# Designing a minibinder against the flagellar secretion chaperone FliS

Target, FliS from Cellvibrionaceae: MSIAATQAAAHLQQQADSISPYEVIALLLDGALERLQQAKTSFCAGNLHEAQELVNRTIAIVNGLRASLDMEKGGEVAVNLNAVYEYVAARLQEDNVDDPMAVLDEASRLLAEVKQGWDGIADTGPVRAVG

Starting binder: SLLAEFILEKMEKFMERYIKKIEESGLSDEEKKKRIREKKEEYKAVKENKNYTDKELIKLLGVFIQSVNN

A model of the two together, with the target as the first chain:
């Protein structure tokens, strides 16, 4: 690692200690929703390998959302979000489901509801439960 | 990892937005070059370090987002 890269890494780490995750979470939610929509489109077109790859990327993003939750400071909202993320990840990971499109639709609906609530925070301040 | 790929993609896009913001600023040409170089080195440092955890990568993405918003 070069001297410039070492200095850059130290500077970044110092800044990272004070970052609010709000906008990052919004990007993760958008990323997951976009990939789910692409997975549904690929599935309908018969591109099952591509659909599975998009589902795998969605699962990774949802697990990142779970990792970003502050369960100690987030209270009931963090508990509820973790439950939703855990359910979505588990449903997307199931093998041999009877109706894969229904699973994708359900995951999309649940994450869209989370995203809608998350975007509403920008208008009113701290996180609030909106279903 | 798939999450790291997503985060690096977004970091690159926010680095590009930061560069555009700096280029359009009222800063001197010399200061613009310095800030652009520094941001590119920050991105390179993150991209080349394989030891970041998911939580660390998420926080580092937040730093890049904040640099555009501030």
């Amino acid at each position: 690692m070069s001297i410039a890269a070492t200095q850059a890494a130290a500077h970044l780490q110092q800044q990272a200690d004070s970052i609010s995750p709000y906008e990052v979470i919004a990007l993760l939610l958008d990323g997951a929703l976009e990939r789910l929509q692409q997975a549904k489109t690929s599935f309908c077109a018969g591109n099952l390998h591509e659909a599975q790859e998009l589902v795998n990327r969605t699962i990774a993003i949802v697990n990142g959302l779970r990792a970003s939750l502050d369960m100690e400071k987030g209270g009931e909202v963090a508990v509820n979000l973790n439950a939703v993320y855990e359910y979505v990840a588990a449903r997307l990971q199931e093998d041999n489901v009877d109706d894969p499109m229904a699973v994708l639709d359900e995951a999309s609906r649940l994450l869209a509801e989370v995203k809608q609530g998350w975007d509403g925070i920008a208008d009113t301040g701290p996180v609030r439960a909106v279903g | 990892s798939l999450l790291a790929e997503f985060i690096l993609e977004k970091m690159e896009k926010f680095m590009e937005r930061y560069i555009k913001k700096i280029e359009e600023s009222g800063l001197s040409d010399e200061e613009k070059k310095k800030r652009i170089r520094e941001k590119k080195e920050e991105y390179k440092a993150v991209k080349e370090n394989k030891n970041y955890t998911d939580k660390e990568l998420i926080k580092l993405l937040g730093v890049f987002i904040q640099s555009v918003n501030n």

All structures here, and all judgments of whether a change helps, hurts or preserves binding, are computed rather than measured.

## Helix 3 and its neighbours

Q: Binder K59, on helix 3, grazes target A16 and I19. Is K59F predicted to undermine what the starting binder does well?

A: Yes. F59 rests against target A16, but binder I58 and L61 lose contact with target V24. The ring may shift the helix away from that hydrophobic patch.

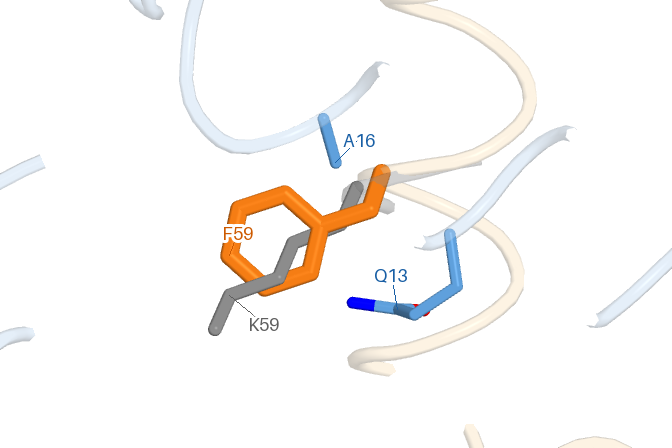
K59F beside target Q13 and A16, with the old side chain gray, the new one orange and target residues blue. Here and below, any dashes link polar atoms that lie close in one sampled model; a bond that most other predictions lack is treated as absent in the text.

Q: Binder F6 lies against target L28, G31, R35 and I61. Binder F14 touches target L27, K55 grazes target A67, and I65 meets target E23, V24 and L27. Does F6M+F14I+K55L+I65R reduce predicted affinity?

A: Yes, sharply, and no reliable complex emerges. Removing rings and putting a charge against hydrophobic residues could both hurt, but their effects cannot be separated.

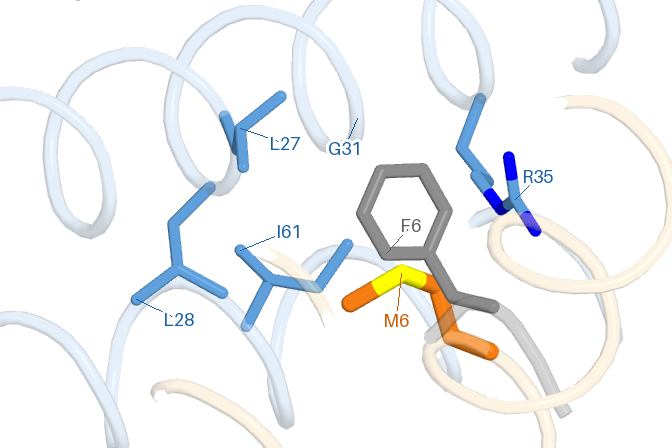
F6M with target L27, L28, G31, R35 and I61.

Q: Binder E5 forms a salt bridge with target R57, F14 touches target L27, V46 brushes target L12, and L60 rests on it. Is E5D+F14M+V46P+L60F a worse predicted binder than its parent sequence, the best design so far?

A: Yes, worse. The shorter D5 hardly reaches target R57, M14 keeps target L27, and neither P46 nor F60 holds a stable contact. The lost salt bridge and a proline inside helix 2 are plausible causes, though neither is isolated.

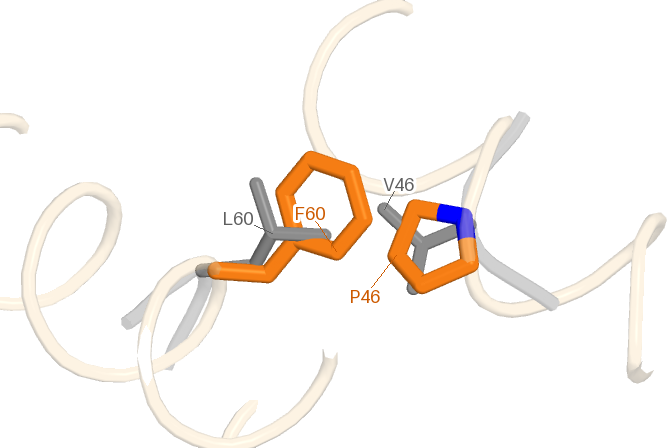
L60F and V46P, with the old binder laid onto the new pose and no target residue close enough to draw.

## Helix 1 against the target

Q: Binder L3 sits against target A60 and G64. Does L3V impair modelled binding?

A: Yes, and the binder's placement becomes uncertain. Alanine and glycine offer a shallow surface, which the shorter valine may fail to reach.

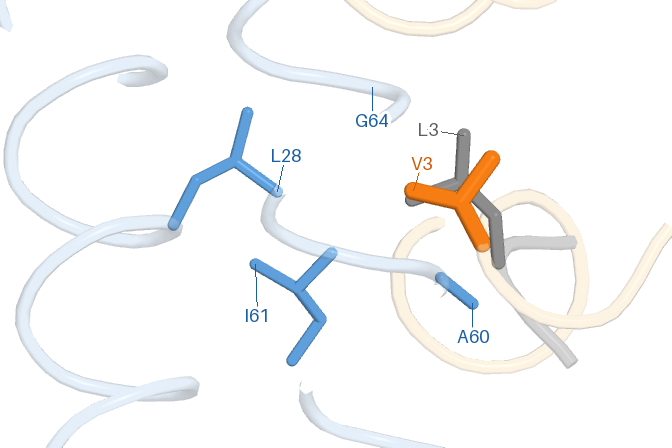
L3V with target L28, A60, I61 and G64.

Q: With the same leucine against target A60 and G64, is complex formation predicted to be favoured or disfavoured by L3Y?

A: Disfavoured, again without a dependable pose. A smaller and a larger residue both lose, suggesting that leucine's particular shape suits this spot.

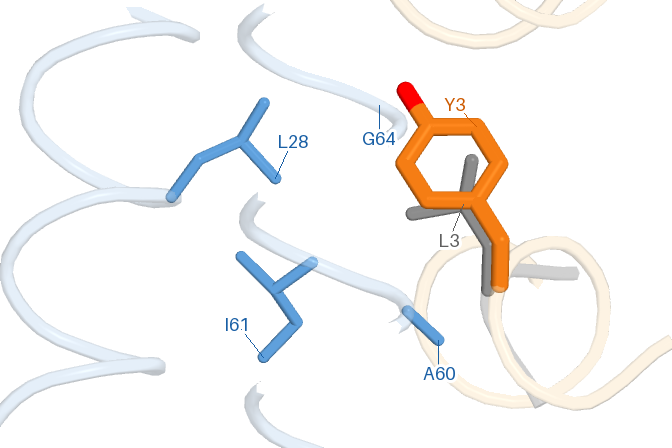
L3Y with target L28, A60, I61 and G64.

Q: Binder L2 leans on target N56 and R57, and F6 occupies its site by target G31. Binder K59 grazes target A16 and I19, and F64 touches target L12. Is L2V+F6S+K59V+F64M expected to undermine the parent sequence?

A: Yes, severely, leaving no trustworthy pose. Serine would leave most of the ring's space empty, although any of these changes may contribute.

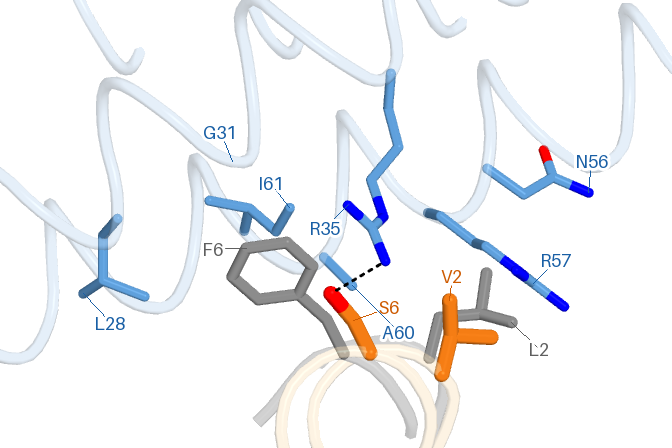
F6S and L2V with target L28, G31, R35, N56, R57 and I61.

Q: Does F6L alone, replacing the ring against target L28, G31, R35 and I61, reduce predicted affinity?

A: Yes, greatly, and the binder finds no convincing placement. Being hydrophobic is apparently not enough. Target G31 has no side chain, so it probably leaves a hollow that a broad, flat ring fills better than leucine.

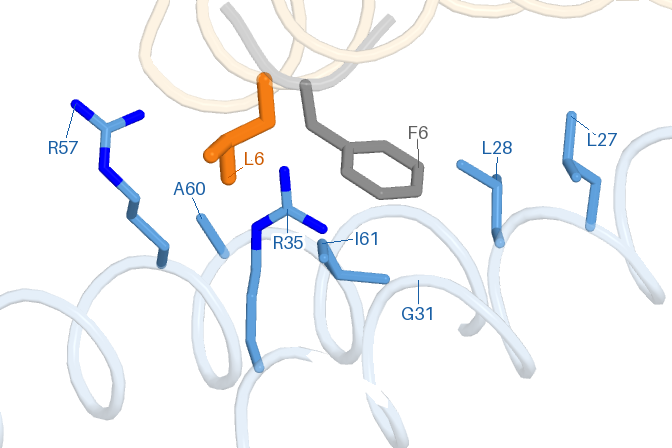
F6L with target L27, L28, G31, R35 and I61.

## The target's L12 and G31 patches

Q: Binder L60 touches target L12. Is the variant with L60F alone a worse predicted binder than the parent sequence?

A: No, it is better, and becomes the new parent sequence. F60 keeps target L12 and extends to Q13 and A16, probably burying more of that helix face. The other changes in the earlier L60F variant seem to have masked this benefit.

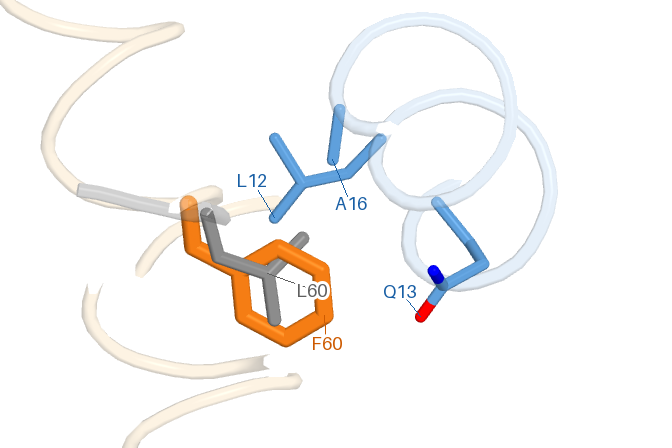
L60F with target L12, Q13 and A16.

Q: Binder F6 covers target G31, I7 brushes target L28, E9 forms a salt bridge with target R35, and G62 grazes target I19 and V24. Does F6L+I7L+E9N+G62S impair modelled binding?

A: Yes, badly, with no credible pose. F6L was damaging alone and could explain this, so the cost of removing the charge at position 9 stays unknown.

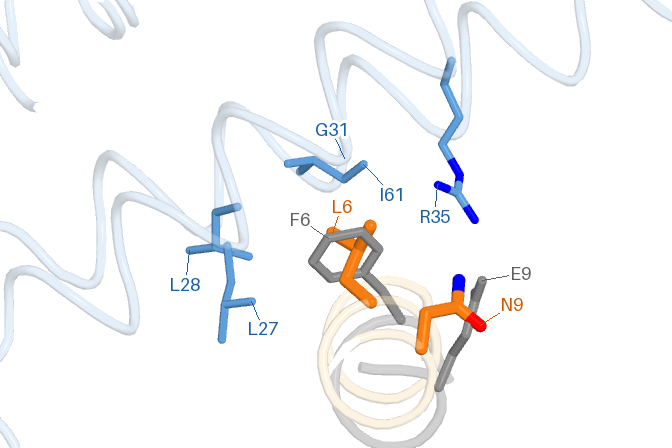
F6L and E9N with target L27, L28, G31, R35 and I61.

Q: Binder L2 rests on target N56 and R57. Does the prediction favour or disfavour complex formation with L2A?

A: It strongly disfavours it. A2 still touches target R57 but loses N56. Polar side chains have nonpolar stems, and leucine likely covers these where a methyl group cannot.

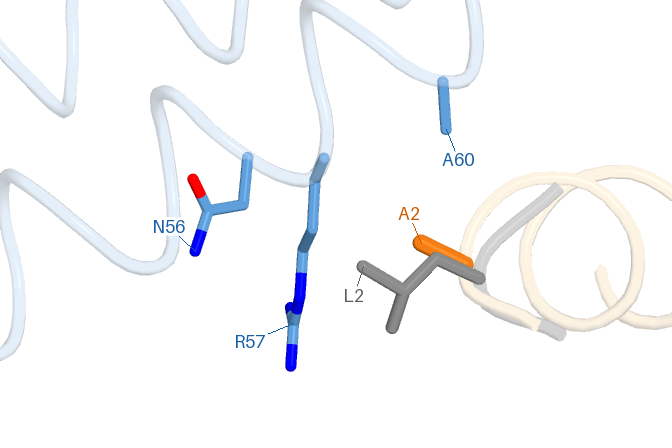
L2A with target N56, R57 and A60.

Q: Binder L3 now contacts target A60 and I61, F6 covers target G31, F14 touches target L27, and K59 rests on target A16. Is L3I+F6H+F14M+K59L predicted to undermine the parent sequence?

A: Yes, heavily, and the pose is unresolved. Histidine is a smaller, more polar ring and may suit the hollow poorly, but position 3 has also proved sensitive.

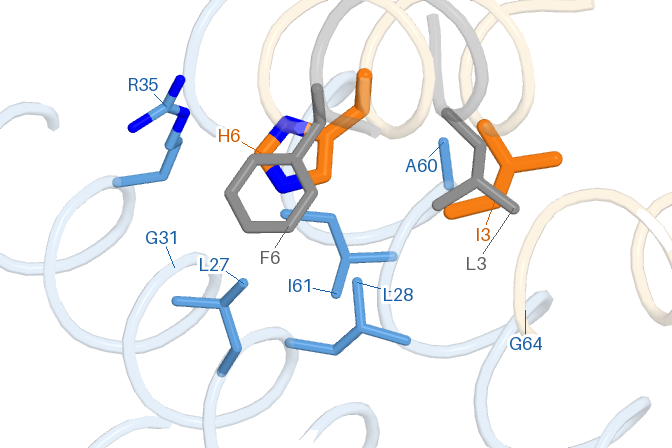
F6H and L3I with target L28, G31, R35, A60, I61 and G64.

Q: Binder F6 sits over target G31, A45 meets target A5 and A9, E56 grazes target Q13, and V63 contacts target L12, Q15, A16 and I19. Does F6M+A45L+E56Q+V63M reduce expected affinity?

A: Yes, steeply, with no reliable placement. Besides the missing ring, larger residues at positions 45 and 63 may crowd the target.

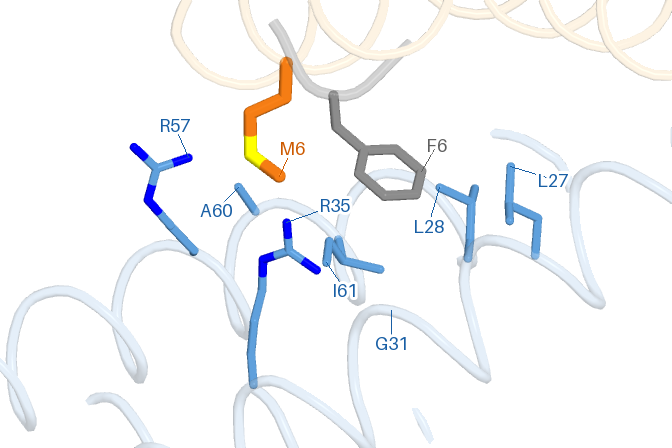
F6M with target L27, L28, G31, R35 and I61.

## Around target H11, Q13 and L27

Q: Binder E56 only skims target Q13. Is the variant with just E56Q a worse predicted binder than the parent sequence?

A: No, they are comparable, and the parent sequence stays. Q56 skims target Q13 too, so charge seems to matter little at this edge.

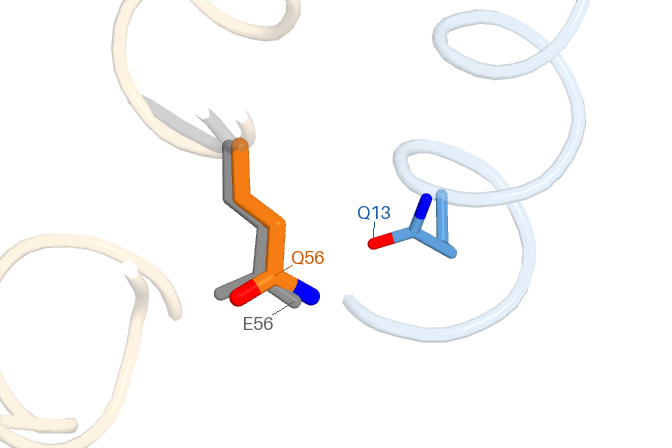
E56Q with target Q13.

Q: Binder E42, on helix 2, lies against target A8 and L12 and hydrogen-bonds to H11. Does E42M impair modelled binding?

A: No, it improves it, and is carried forward. M42 keeps target A8 and L12 and trades the hydrogen bond for packing against H11. A long, flexible side chain seems to suit this partly hydrophobic surface even without a polar tip.

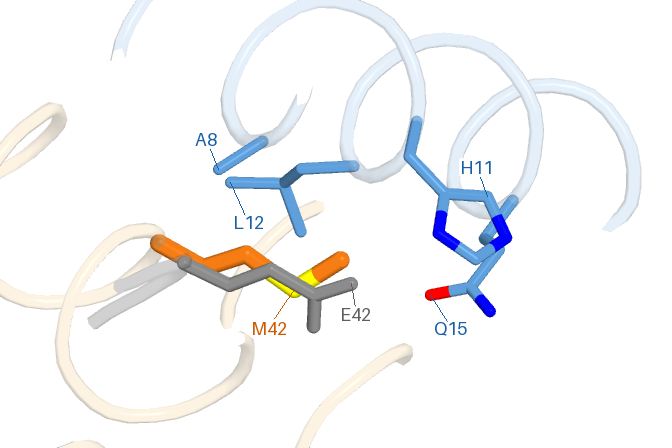
E42M with target A8, H11, L12 and Q15.

Q: Binder F14 now only brushes target L27. Is complex formation predicted to be favoured or disfavoured by F14L?

A: Disfavoured. L14 makes no lasting target contact. Binder K10 also loses target L27, M42 loses target A8, and E38 loses its hydrogen bond to target H11. The ring may help hold the binder's helices in position.

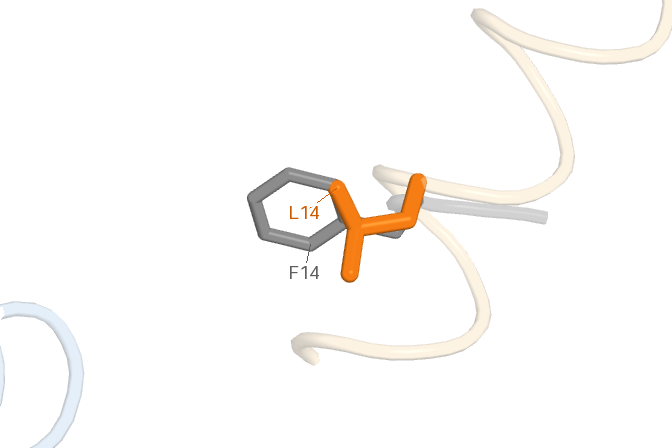
F14L, with the old binder laid onto the new pose and no target residue near enough to draw.

Q: Binder A4 has no stable target contact, M42 lies against target A8, H11 and L12, E56 skims target Q13, and Q66 touches target I19. Is A4K+M42E+E56Q+Q66Y expected to undermine the parent sequence?

A: No, it builds on it and becomes the parent sequence. K4 stays clear of the target, Q56 still skims target Q13, and the restored E42 regains its hydrogen bond to target H11. Y66 rests on target I19. Binder F6 and F14 gain packing with target L27 while L61 loses it, and binder E38 loses its bond to target H11.

Tyrosine may cover isoleucine better than glutamine does, but no change can take the credit alone. The gain does not show that glutamate beats methionine at position 42.

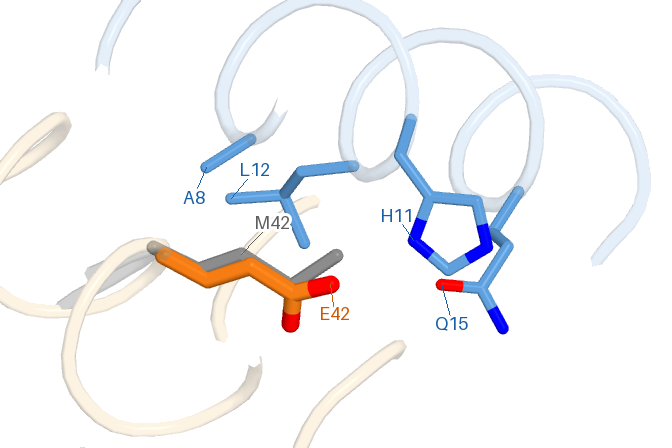
M42E with target A8, H11, L12 and Q15.

Q: Binder I7 makes light contact with target L28. Does I7L reduce predicted affinity?

A: Yes, so the parent sequence stays. L7 touches target L28 just as lightly. Binder F6 and K10 lose target L27 while I65 gains it, and binder L3 shifts from target I61 to G64. The different branching may nudge helix 1 out of place.

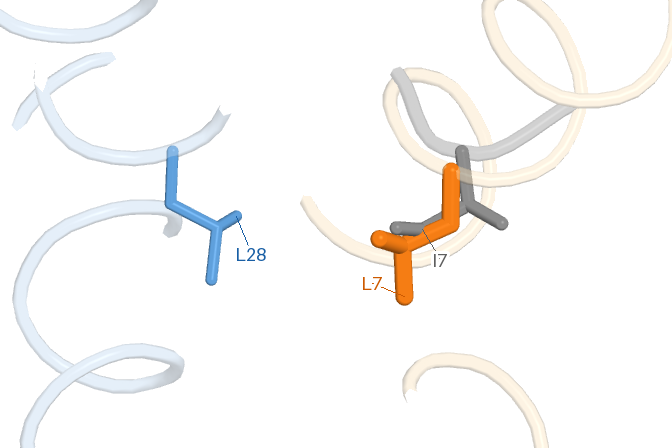
I7L with target L28.

## What FliS wants from a binder

The best design carries A4K+E56Q+L60F+Q66Y. It is predicted to bind far better than the starting binder, with a confidently modelled interface.

Final binder: SLLKEFILEKMEKFMERYIKKIEESGLSDEEKKKRIREKKEEYKAVKENKNYTDKQLIKFLGVFIYSVNN

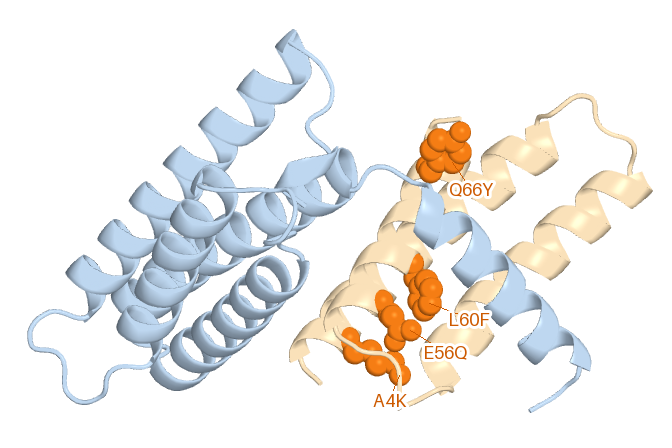
The whole final complex, with the target pale blue, the binder pale orange and side chains that differ from the start as orange spheres.

On binder helix 1, the predictions favor phenylalanine at position 6 over target G31, since every variant lacking it fares far worse. They also favor leucine at 2 against target N56 and R57, and at 3 against target A60 and I61. Binder I7 and F14 seem to support this arrangement. Binder E5 and E9 pair with target R57 and R35, though neither is changed alone.

On helices 2 and 3, the predictions favor phenylalanine at 60 across target L12, Q13 and A16. Hydrophobic binder residues I58, L61, V63, F64 and I65 cover target L12, I19 and V24, with Y66 also on target I19 and N69 hydrogen-bonded to target E23. Position 42 accommodates methionine or glutamate beside target H11, and position 56 takes glutamate or glutamine.

The predictions argue against removing the ring at binder position 6 or 14, shortening L2, resizing L3, putting leucine at 7 or adding a ring at 59.